# A nanobody against dihydrodipicolinate reductase

The binder covered a patch of dihydrodipicolinate reductase from Alphaproteobacteria formed by a short helical stretch, a strand and nearby acidic loops. Every structure and binding outcome here was predicted, and none was measured.

Target (possibly a single domain): MFLTAIIAAATLQSSGMDALLQYDLHVSAPSAEYTVSFHEDGTYSSDVGIHGTWEVVDGELCTTRSTGEHACEALMDVPAEAGTSWTGTNTAGEEVTFTLVER

Starting nanobody: QVQLQESGGGLVQAGGSLRLSCAKSGRKVYILSMGWFRQAPGKEREFVAAIRSIGGSTNYADSVKGRFTILRDKGMNTAYLQMNSLEPEDTAVYYCAAAKVFTVSREKYDFWGQGTQVTVSS

The two are predicted to dock like this:
């Protein structure tokens, strides 16, 4: 099932992007589970083949998937440490759990 | 729109020191690189120094290594260039630059200041 904008649903502030550049982001929802890596060259990738580009503007993490889908979500400032976890809601109304994991 | 404003340029004698500052303002864009470039009359704009957001590692052009130090605040809102042991060949307009990716390549810098003149007299 397509989880559009799940990666961008993280509520991290711009300083929270430091965390995403040091740790991988584990994404878990009833319909899907995968891990995303954000890279300093402005790209992101995942263990399920989802990839694209990212930027942070005015406290929002914006992603553009290689297939063209674009989404922005507010960033929340979180501790940059493995195990840090928070939740959001995807476009299907499912609760999504985000967890920072070691690379 | 992101704005970069340099300050601290001027006239200095050979062997002297000068500290440049660059302040980022306007739209809040996450910056992975801040850097300094310079352009002497009749020459191309050339890389001087860059500092990485994550971890703060630095890169320098060979011509300034050991004499110049790039610094930044943790939020990447301000960068500095400490220039020691200045030589007449360091005379140039110095430009602050910022990029949404980590890079030392001039072409990948997204935002530029207007430049500040540094003149090193013998």
């Amino acid at each position: 099932m397509f989880l559009t904008a799940i990666i961008a649903a993280a509520t991290l502030q711009s300083s929270g992007m430091d965390a995403l550049l040091q740790y991988d982001l584990h994404v878990s929802a009833p319909s899907a589970e995968y891990t995303v890596s954000f890279h300093e060259d402005g790209t992101y990738s995942s263990d399920v083949g989802i990839h694209g580009t990212w930027e942070v503007v005015d406290g929002e993490l914006c992603t553009t998937r290689s297939t063209g889908e674009h989404a922005c979500e507010a960033l929340m400032d979180v501790p940059a440490e493995a195990g840090t976890s928070w939740t959001g809601t995807n476009t299907a109304g499912e609760e999504v759990t985000f967890t920072l994991v070691e690379r | 729109q992101v704005q970069l404003q340099e300050s601290g340029g001027g006239l200095v004698q050979a062997g002297g020191s000068l500290r440049l500052s660059c302040a980022k303002s306007g739209r809040k864009v996450y910056i992975l690189s801040m850097g300094w470039f310079r352009q002497a009359p009749g020459k191309e704009r050339e890389f001087v120094a860059a500092i990485r957001s994550i971890g703060g590692s630095t890169n320098y052009a060979d011509s300034v290594k050991g004499r110049f130090t790039i610094l930044r605040d943790k939020g990447m809102n301000t960068a500095y260039l400490q220039m020691n042991s200045l030589e007449p060949e360091d005379t140039a307009v110095y430009y602050c630059a910022a990029a949404k990716v980590f890079t030392v390549s001039r072409e990948k810098y997204d935002f530029w200041g207007q430049g500040t003149q540094v003149t090193v007299s013998s």

Residues are numbered sequentially along each chain, without an antibody numbering scheme. The nanobody's CDR1 loop lay along target residues Trp54 to Asp58, CDR2 reached the helix at Asp18 to Gln22, and CDR3 met Glu40, Asp41 and Glu55. Each mutant was made from the best design so far, called the parent.

## The helix and the strand

The predicted affinity of Ile54Val/Val101Tyr came out about even with the parent's. The binder's Val54 packed on the target's Asp18, Leu21 and Gln22, as isoleucine had. Tyr101 reached past target Asp41 to Gly42 and Trp54, hydrogen bonding to the tryptophan's backbone. CDR1, however, lost contacts with target Val57 and Asp58, so gains and losses may have cancelled. The parent was retained.

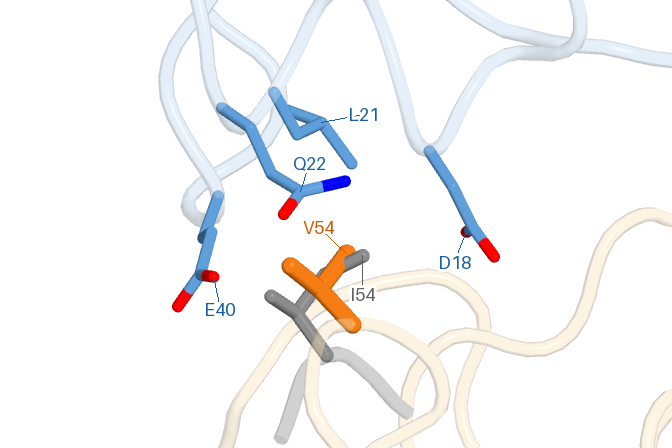
Ile54Val beside target Asp18, Leu21 and Gln22, with the old side chain gray, the new one orange and the target blue. In every panel, a dashed line is a polar contact in that particular model; the text counts only contacts that most of the models share.

Val29Met/Tyr30Ile/Ser53Phe showed poorer predicted binding and was dropped. It could not be placed reliably on the target. The binder's Tyr30 had packed between the target's helix and strand and hydrogen bonded to Asp18. Isoleucine lacks both its ring and its hydroxyl, though the bulkier residues at 29 and 53 may also have hurt.

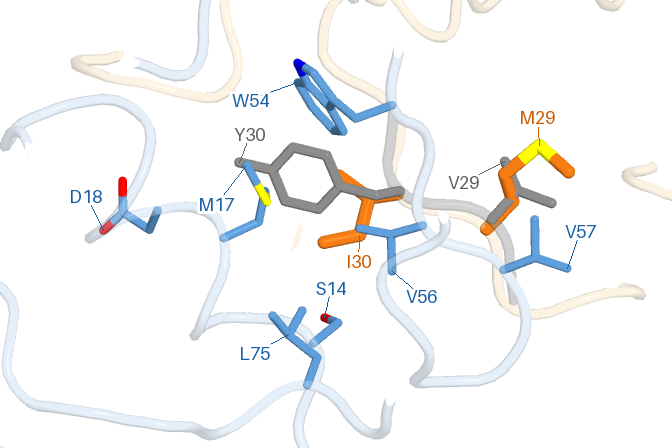
Tyr30Ile and Val29Met near target Met17, Asp18, Trp54 and Val57.

## The acidic loops

The predicted effect of Lys28Asn/Phe102Arg on binding was an improvement, and this mutant became the parent. Asn28 kept lysine's backbone hydrogen bonds to the target's Asp58. Arg102 kept phenylalanine's backbone bond to target Glu40 and added packing and a salt bridge. That charge pairing was a plausible cause, although neither change was tried alone.

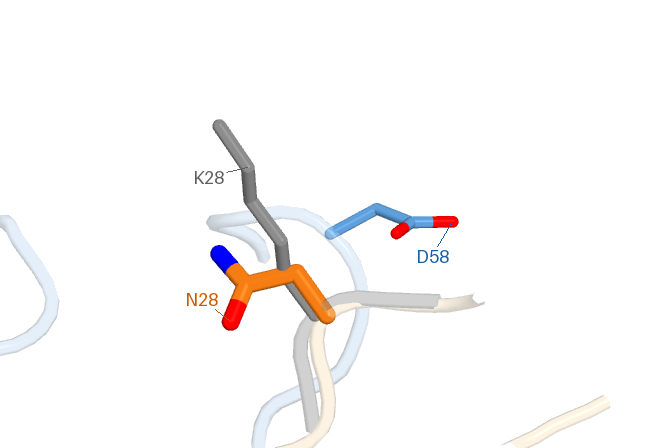
Lys28Asn beside target Asp58.

Ser53Gly/Val101Tyr/Thr103Pro came out ahead in predicted affinity, and all three changes were carried forward. Tyr101 again added packing on the target's Gly42 and Trp54 and a bond to the Trp54 backbone. Gly53 and Pro103 made no lasting contact but could have altered loop shape. Since Tyr101 had earlier appeared without a net gain, the credit could not be assigned.

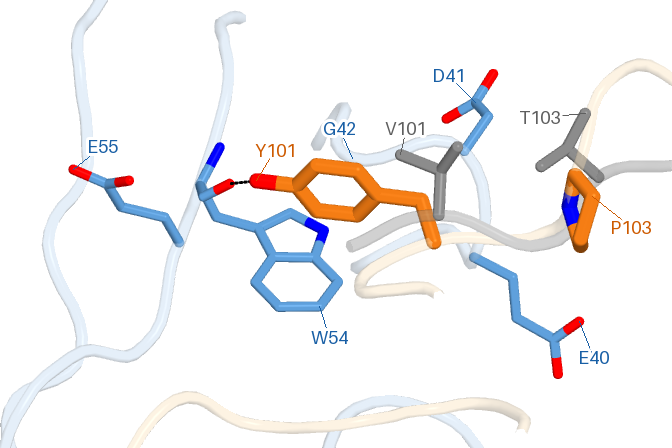
Val101Tyr and Thr103Pro near target Asp41, Gly42 and Trp54.

## Around target Trp54 and Glu40

Asn28Gln/Leu32Ile/Tyr101Ile showed much poorer predicted binding and was discarded. Gln28 lost a hydrogen bond that Asn28 made to the target's Gln13 in this parent, while Ile32 added packing on Leu21. Ile101 touched only target Asp41, suggesting that a short, branched side chain could not replace tyrosine's reach to Trp54.

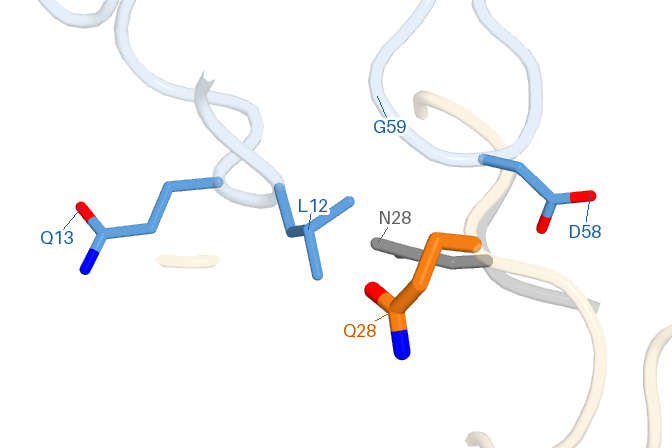
Asn28Gln near target Gln13, Asp58 and Gly59.

The computed effect of Tyr30His/Arg102Lys was a large reduction in binding, so the parent stayed. His30 still hydrogen bonded to the target's Asp18, but the smaller, more polar ring no longer packed on Leu21 or Trp54. Lys102 lost the salt bridge to target Glu40. Either loss could have mattered.

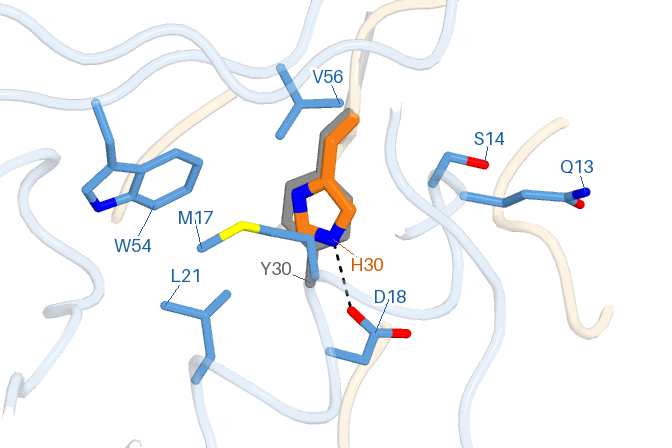
Tyr30His among target Met17, Asp18, Leu21, Trp54 and Val56.

The modelled affinity of Arg27Ala/Leu32Phe fell behind the parent's, and it was not kept. Ala27 only grazed the target's Asp58, where arginine had formed a salt bridge. Phe32 packed on target Glu40 as leucine had, making the lost charge pair the more visible explanation.

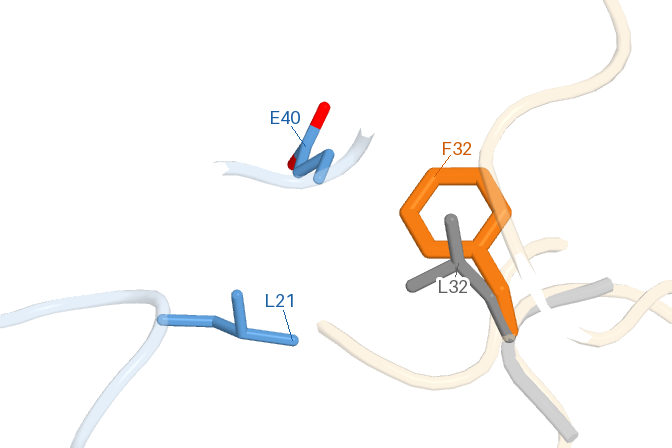
Leu32Phe beside target Leu21 and Glu40.

Arg27Lys/Ile54Thr/Tyr101Ser was predicted to bind far more poorly and was rejected. No dependable binding position emerged. Lys27 preserved the charge, but Thr54 offered a more polar group to the target's helix, and Ser101 was probably too short to reach target Trp54.

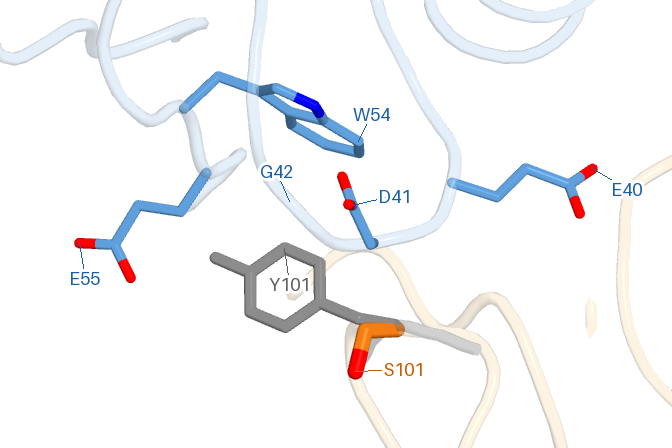
Tyr101Ser near target Asp41, Gly42 and Trp54.

Tyr30Asn/Leu32Glu/Tyr101Ile sharply reduced predicted binding and was also rejected. Its placement was uncertain. Both tyrosines that had packed on the target's Trp54 were gone, and Glu32 would have brought a negative charge next to target Glu40.

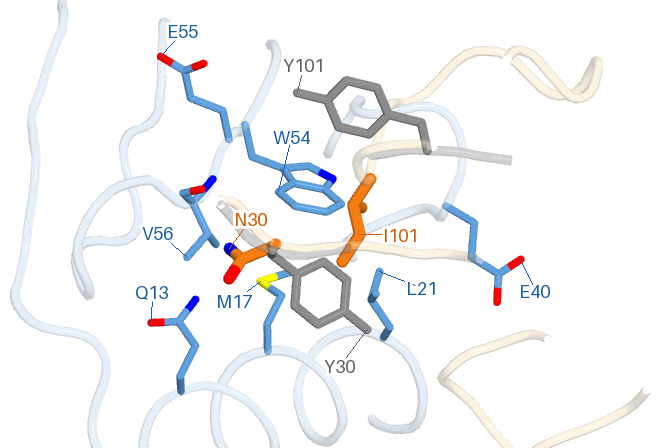
Tyr30Asn and Tyr101Ile, laid onto the parent's pose, near target Met17, Leu21 and Trp54.

Leu32Ala/Tyr101Trp came out far behind in expected affinity, leaving the parent in place. The model found no convincing complex. Alanine may have been too small to pack on the target's Glu40, while tryptophan was bulkier than tyrosine and lacked its hydroxyl.

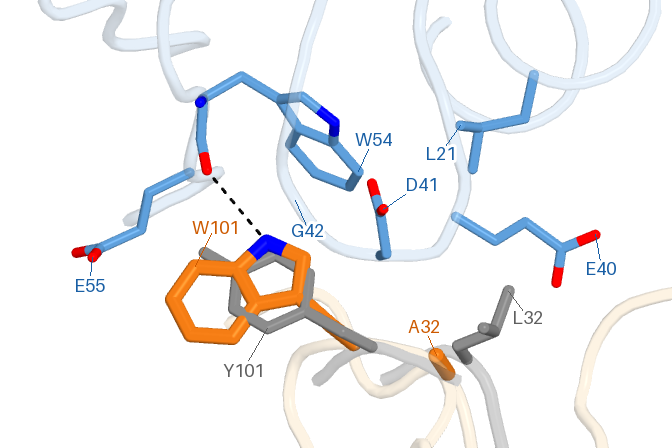
Tyr101Trp and Leu32Ala near target Glu40, Asp41 and Trp54.

Val29Leu/Leu32Tyr/Tyr101Leu showed much weaker predicted binding and was set aside. It too had no reliable pose. Val29 had only brushed the target's Val56 in this parent. Tyr32 may have crowded target Glu40, and Leu101 had no side-chain group to hydrogen bond with the Trp54 backbone.

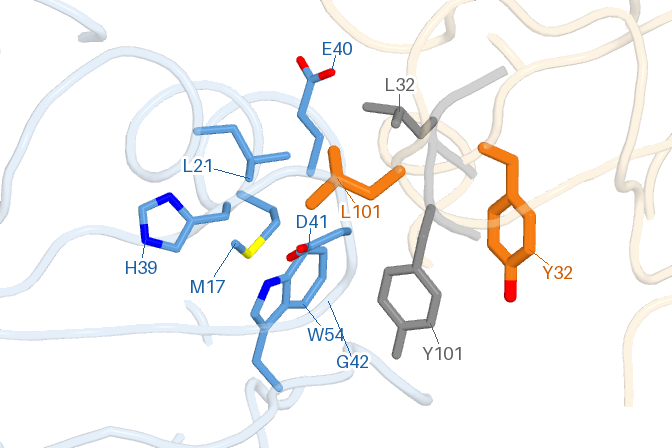
Tyr101Leu and Leu32Tyr, laid onto the parent's pose, near target Leu21, Glu40 and Trp54.

## Between the helix and target Glu40

The predicted effect of Arg52Ser/Ile54Val was an improvement, making it the new parent. Ser52 gave up arginine's salt bridge to the target's Glu40. Val54 kept its helix packing and gained a backbone hydrogen bond to that glutamate, while CDR1 regained packing on target Val57 and Leu21. Removing the long arginine may have let the loops settle closer, with Arg102 still there to pair with Glu40.

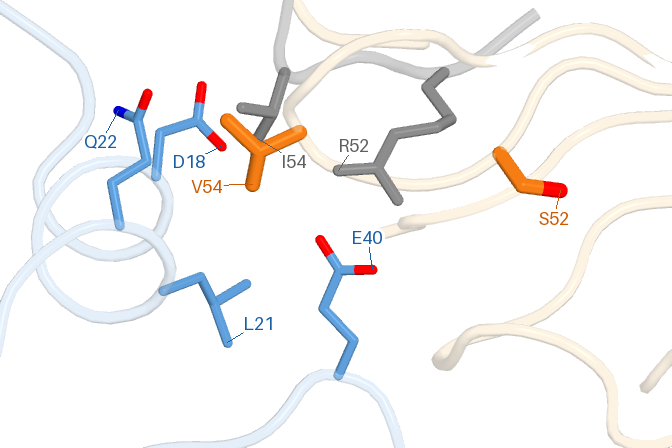
Ile54Val and Arg52Ser near target Asp18, Leu21, Gln22 and Glu40.

## Along the strand

The computed affinity of Asn28Gly/Val54Ile/Tyr101Arg came out far behind, and it was dropped. Ile54 kept all of valine's contacts, so the new bond to target Glu40 did not require valine. Arg101 bonded to the target's Trp54 backbone but no longer packed on that residue. Gly28 bonded to target Asp58 and Gly59, yet CDR1 lost its Val57 packing and its backbone bond to Val56, perhaps because glycine loosened the loop.

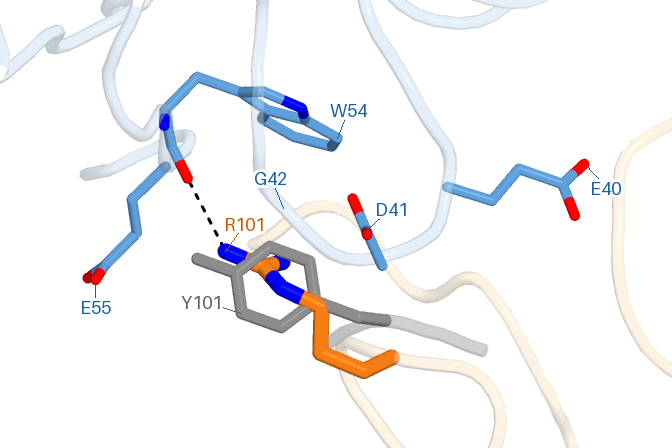
Tyr101Arg near target Asp41, Gly42 and Trp54.

Val29Ser/Tyr30Ser/Tyr101Pro showed far poorer modelled binding and was discarded. No trustworthy pose was found. The serines removed nonpolar surface that had covered the target's helix and strand, and proline could supply neither Tyr101's reach nor its hydroxyl.

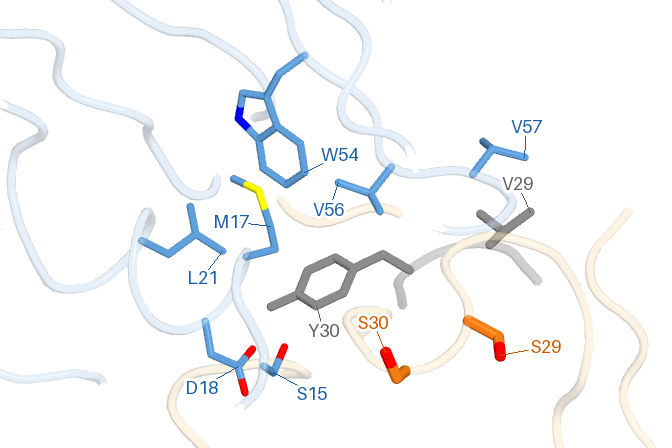
Tyr30Ser and Val29Ser, laid onto the parent's pose, near target Met17, Trp54 and Val57.

Asn28His/Tyr30Phe caused a large reduction in predicted binding, and the parent stood. Phe30 kept tyrosine's packing but lost the hydrogen bond to the target's Asp18, and His28 lost one bond to Asp58. The binder shifted, giving up packing at Val29 and Leu32. The hydroxyl may have helped fix its position, though His28 could also have been responsible.

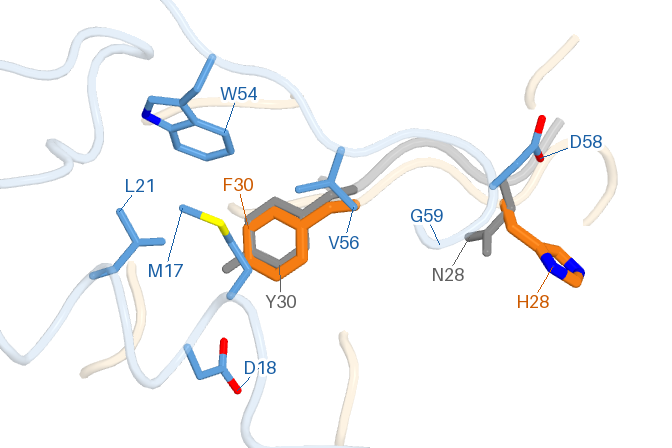
Tyr30Phe and Asn28His near target Asp18, Trp54 and Asp58.

Asn28Trp/Tyr30Phe came out well behind in predicted affinity and was not kept. This time the binder could not be placed with confidence. The hydroxyl that had bonded to the target's Asp18 was again missing, and the large Trp28 may have disturbed the backbone pairing with Asp58.

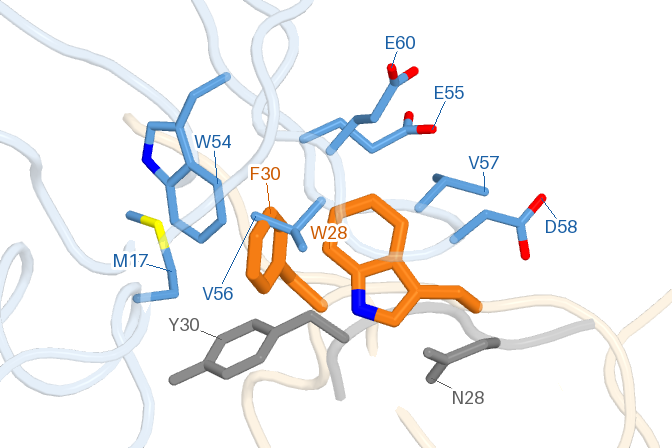
Tyr30Phe and Asn28Trp, laid onto the parent's pose, near target Trp54, Val56 and Asp58.

## The CDR3 contacts

Lys100Arg/Tyr101Phe/Arg102Lys showed much poorer predicted binding despite its conservative changes, and was rejected. Arg100 and Lys102 kept the salt bridges to the target's Glu55 and Glu40, and Phe101 kept tyrosine's packing. The only contact lost was the hydrogen bond to the target's Trp54 backbone, which pointed to the hydroxyl without isolating it.

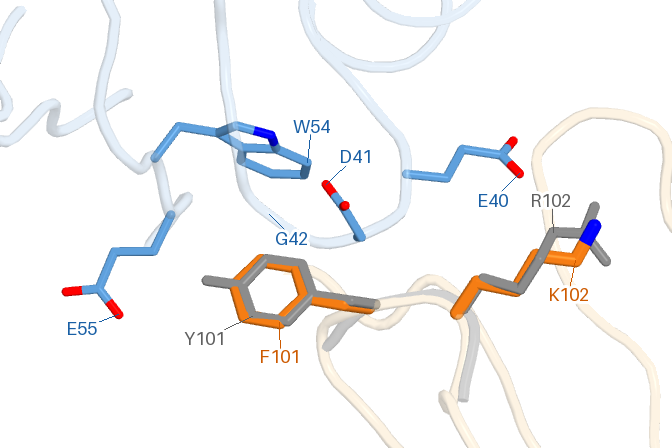
Tyr101Phe and Arg102Lys near target Glu40, Asp41 and Trp54.

The expected effect of Leu32Arg/Tyr101Thr/Arg102Tyr on binding was a steep reduction, so the parent remained. The complex was too uncertain to interpret. Arg32 would have put a charge beside the target's Leu21, Thr101 was probably too short to reach Trp54, and Tyr102 could not form a salt bridge with Glu40.

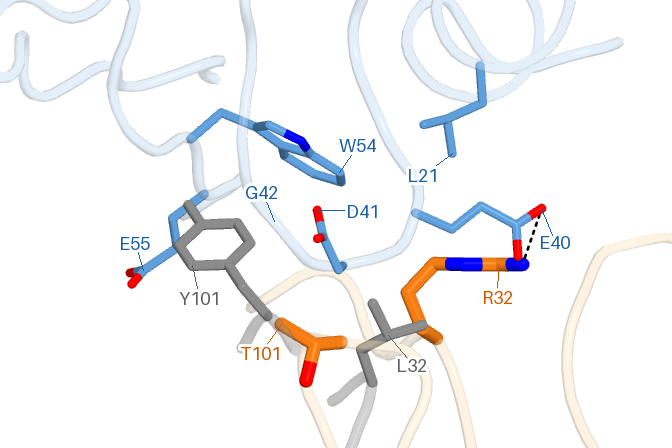
Tyr101Thr and Leu32Arg near target Leu21, Glu40 and Trp54.

## The resulting interface

The best design carried Lys28Asn/Arg52Ser/Ser53Gly/Ile54Val/Val101Tyr/Phe102Arg/Thr103Pro. It had a confidently modelled interface and was predicted to bind far better than the starting nanobody.

Final nanobody: QVQLQESGGGLVQAGGSLRLSCAKSGRNVYILSMGWFRQAPGKEREFVAAISGVGGSTNYADSVKGRFTILRDKGMNTAYLQMNSLEPEDTAVYYCAAAKYRPVSREKYDFWGQGTQVTVSS

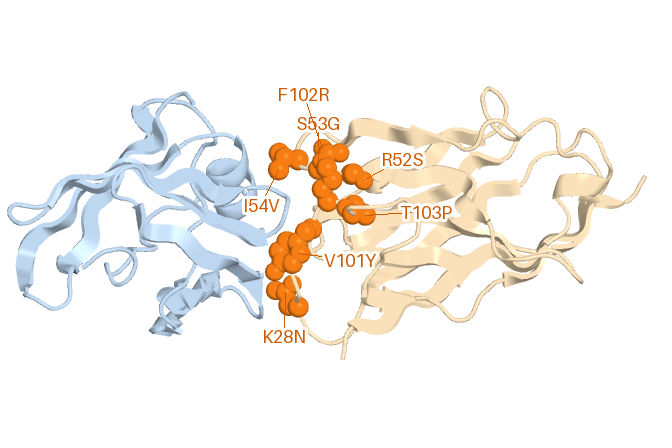
The final complex, with the target pale blue, the binder pale orange and the side chains that differ from the start as orange spheres.

The predictions favored tyrosines at binder positions 30 and 101, each combining ring packing on the target's Trp54 with a hydrogen bond, to Asp18 and to the Trp54 backbone respectively. They also favored positive charges at Arg27, Lys100 and Arg102, facing target Asp58, Glu55 and Glu40. Modest nonpolar side chains suited the rest: Val29 on target Val57, Leu32 on Leu21 and Glu40, and valine or isoleucine at 54 on the helix. CDR1's backbone paired with target Val56 and Asp58, with asparagine the preferred residue at 28.

Because changes always came in groups, these preferences were inferences. The predictions argued against replacing either tyrosine, even with phenylalanine, and against charge or a marked change of size at 32. They did not reward every salt bridge, since the best design did without the one from Arg52.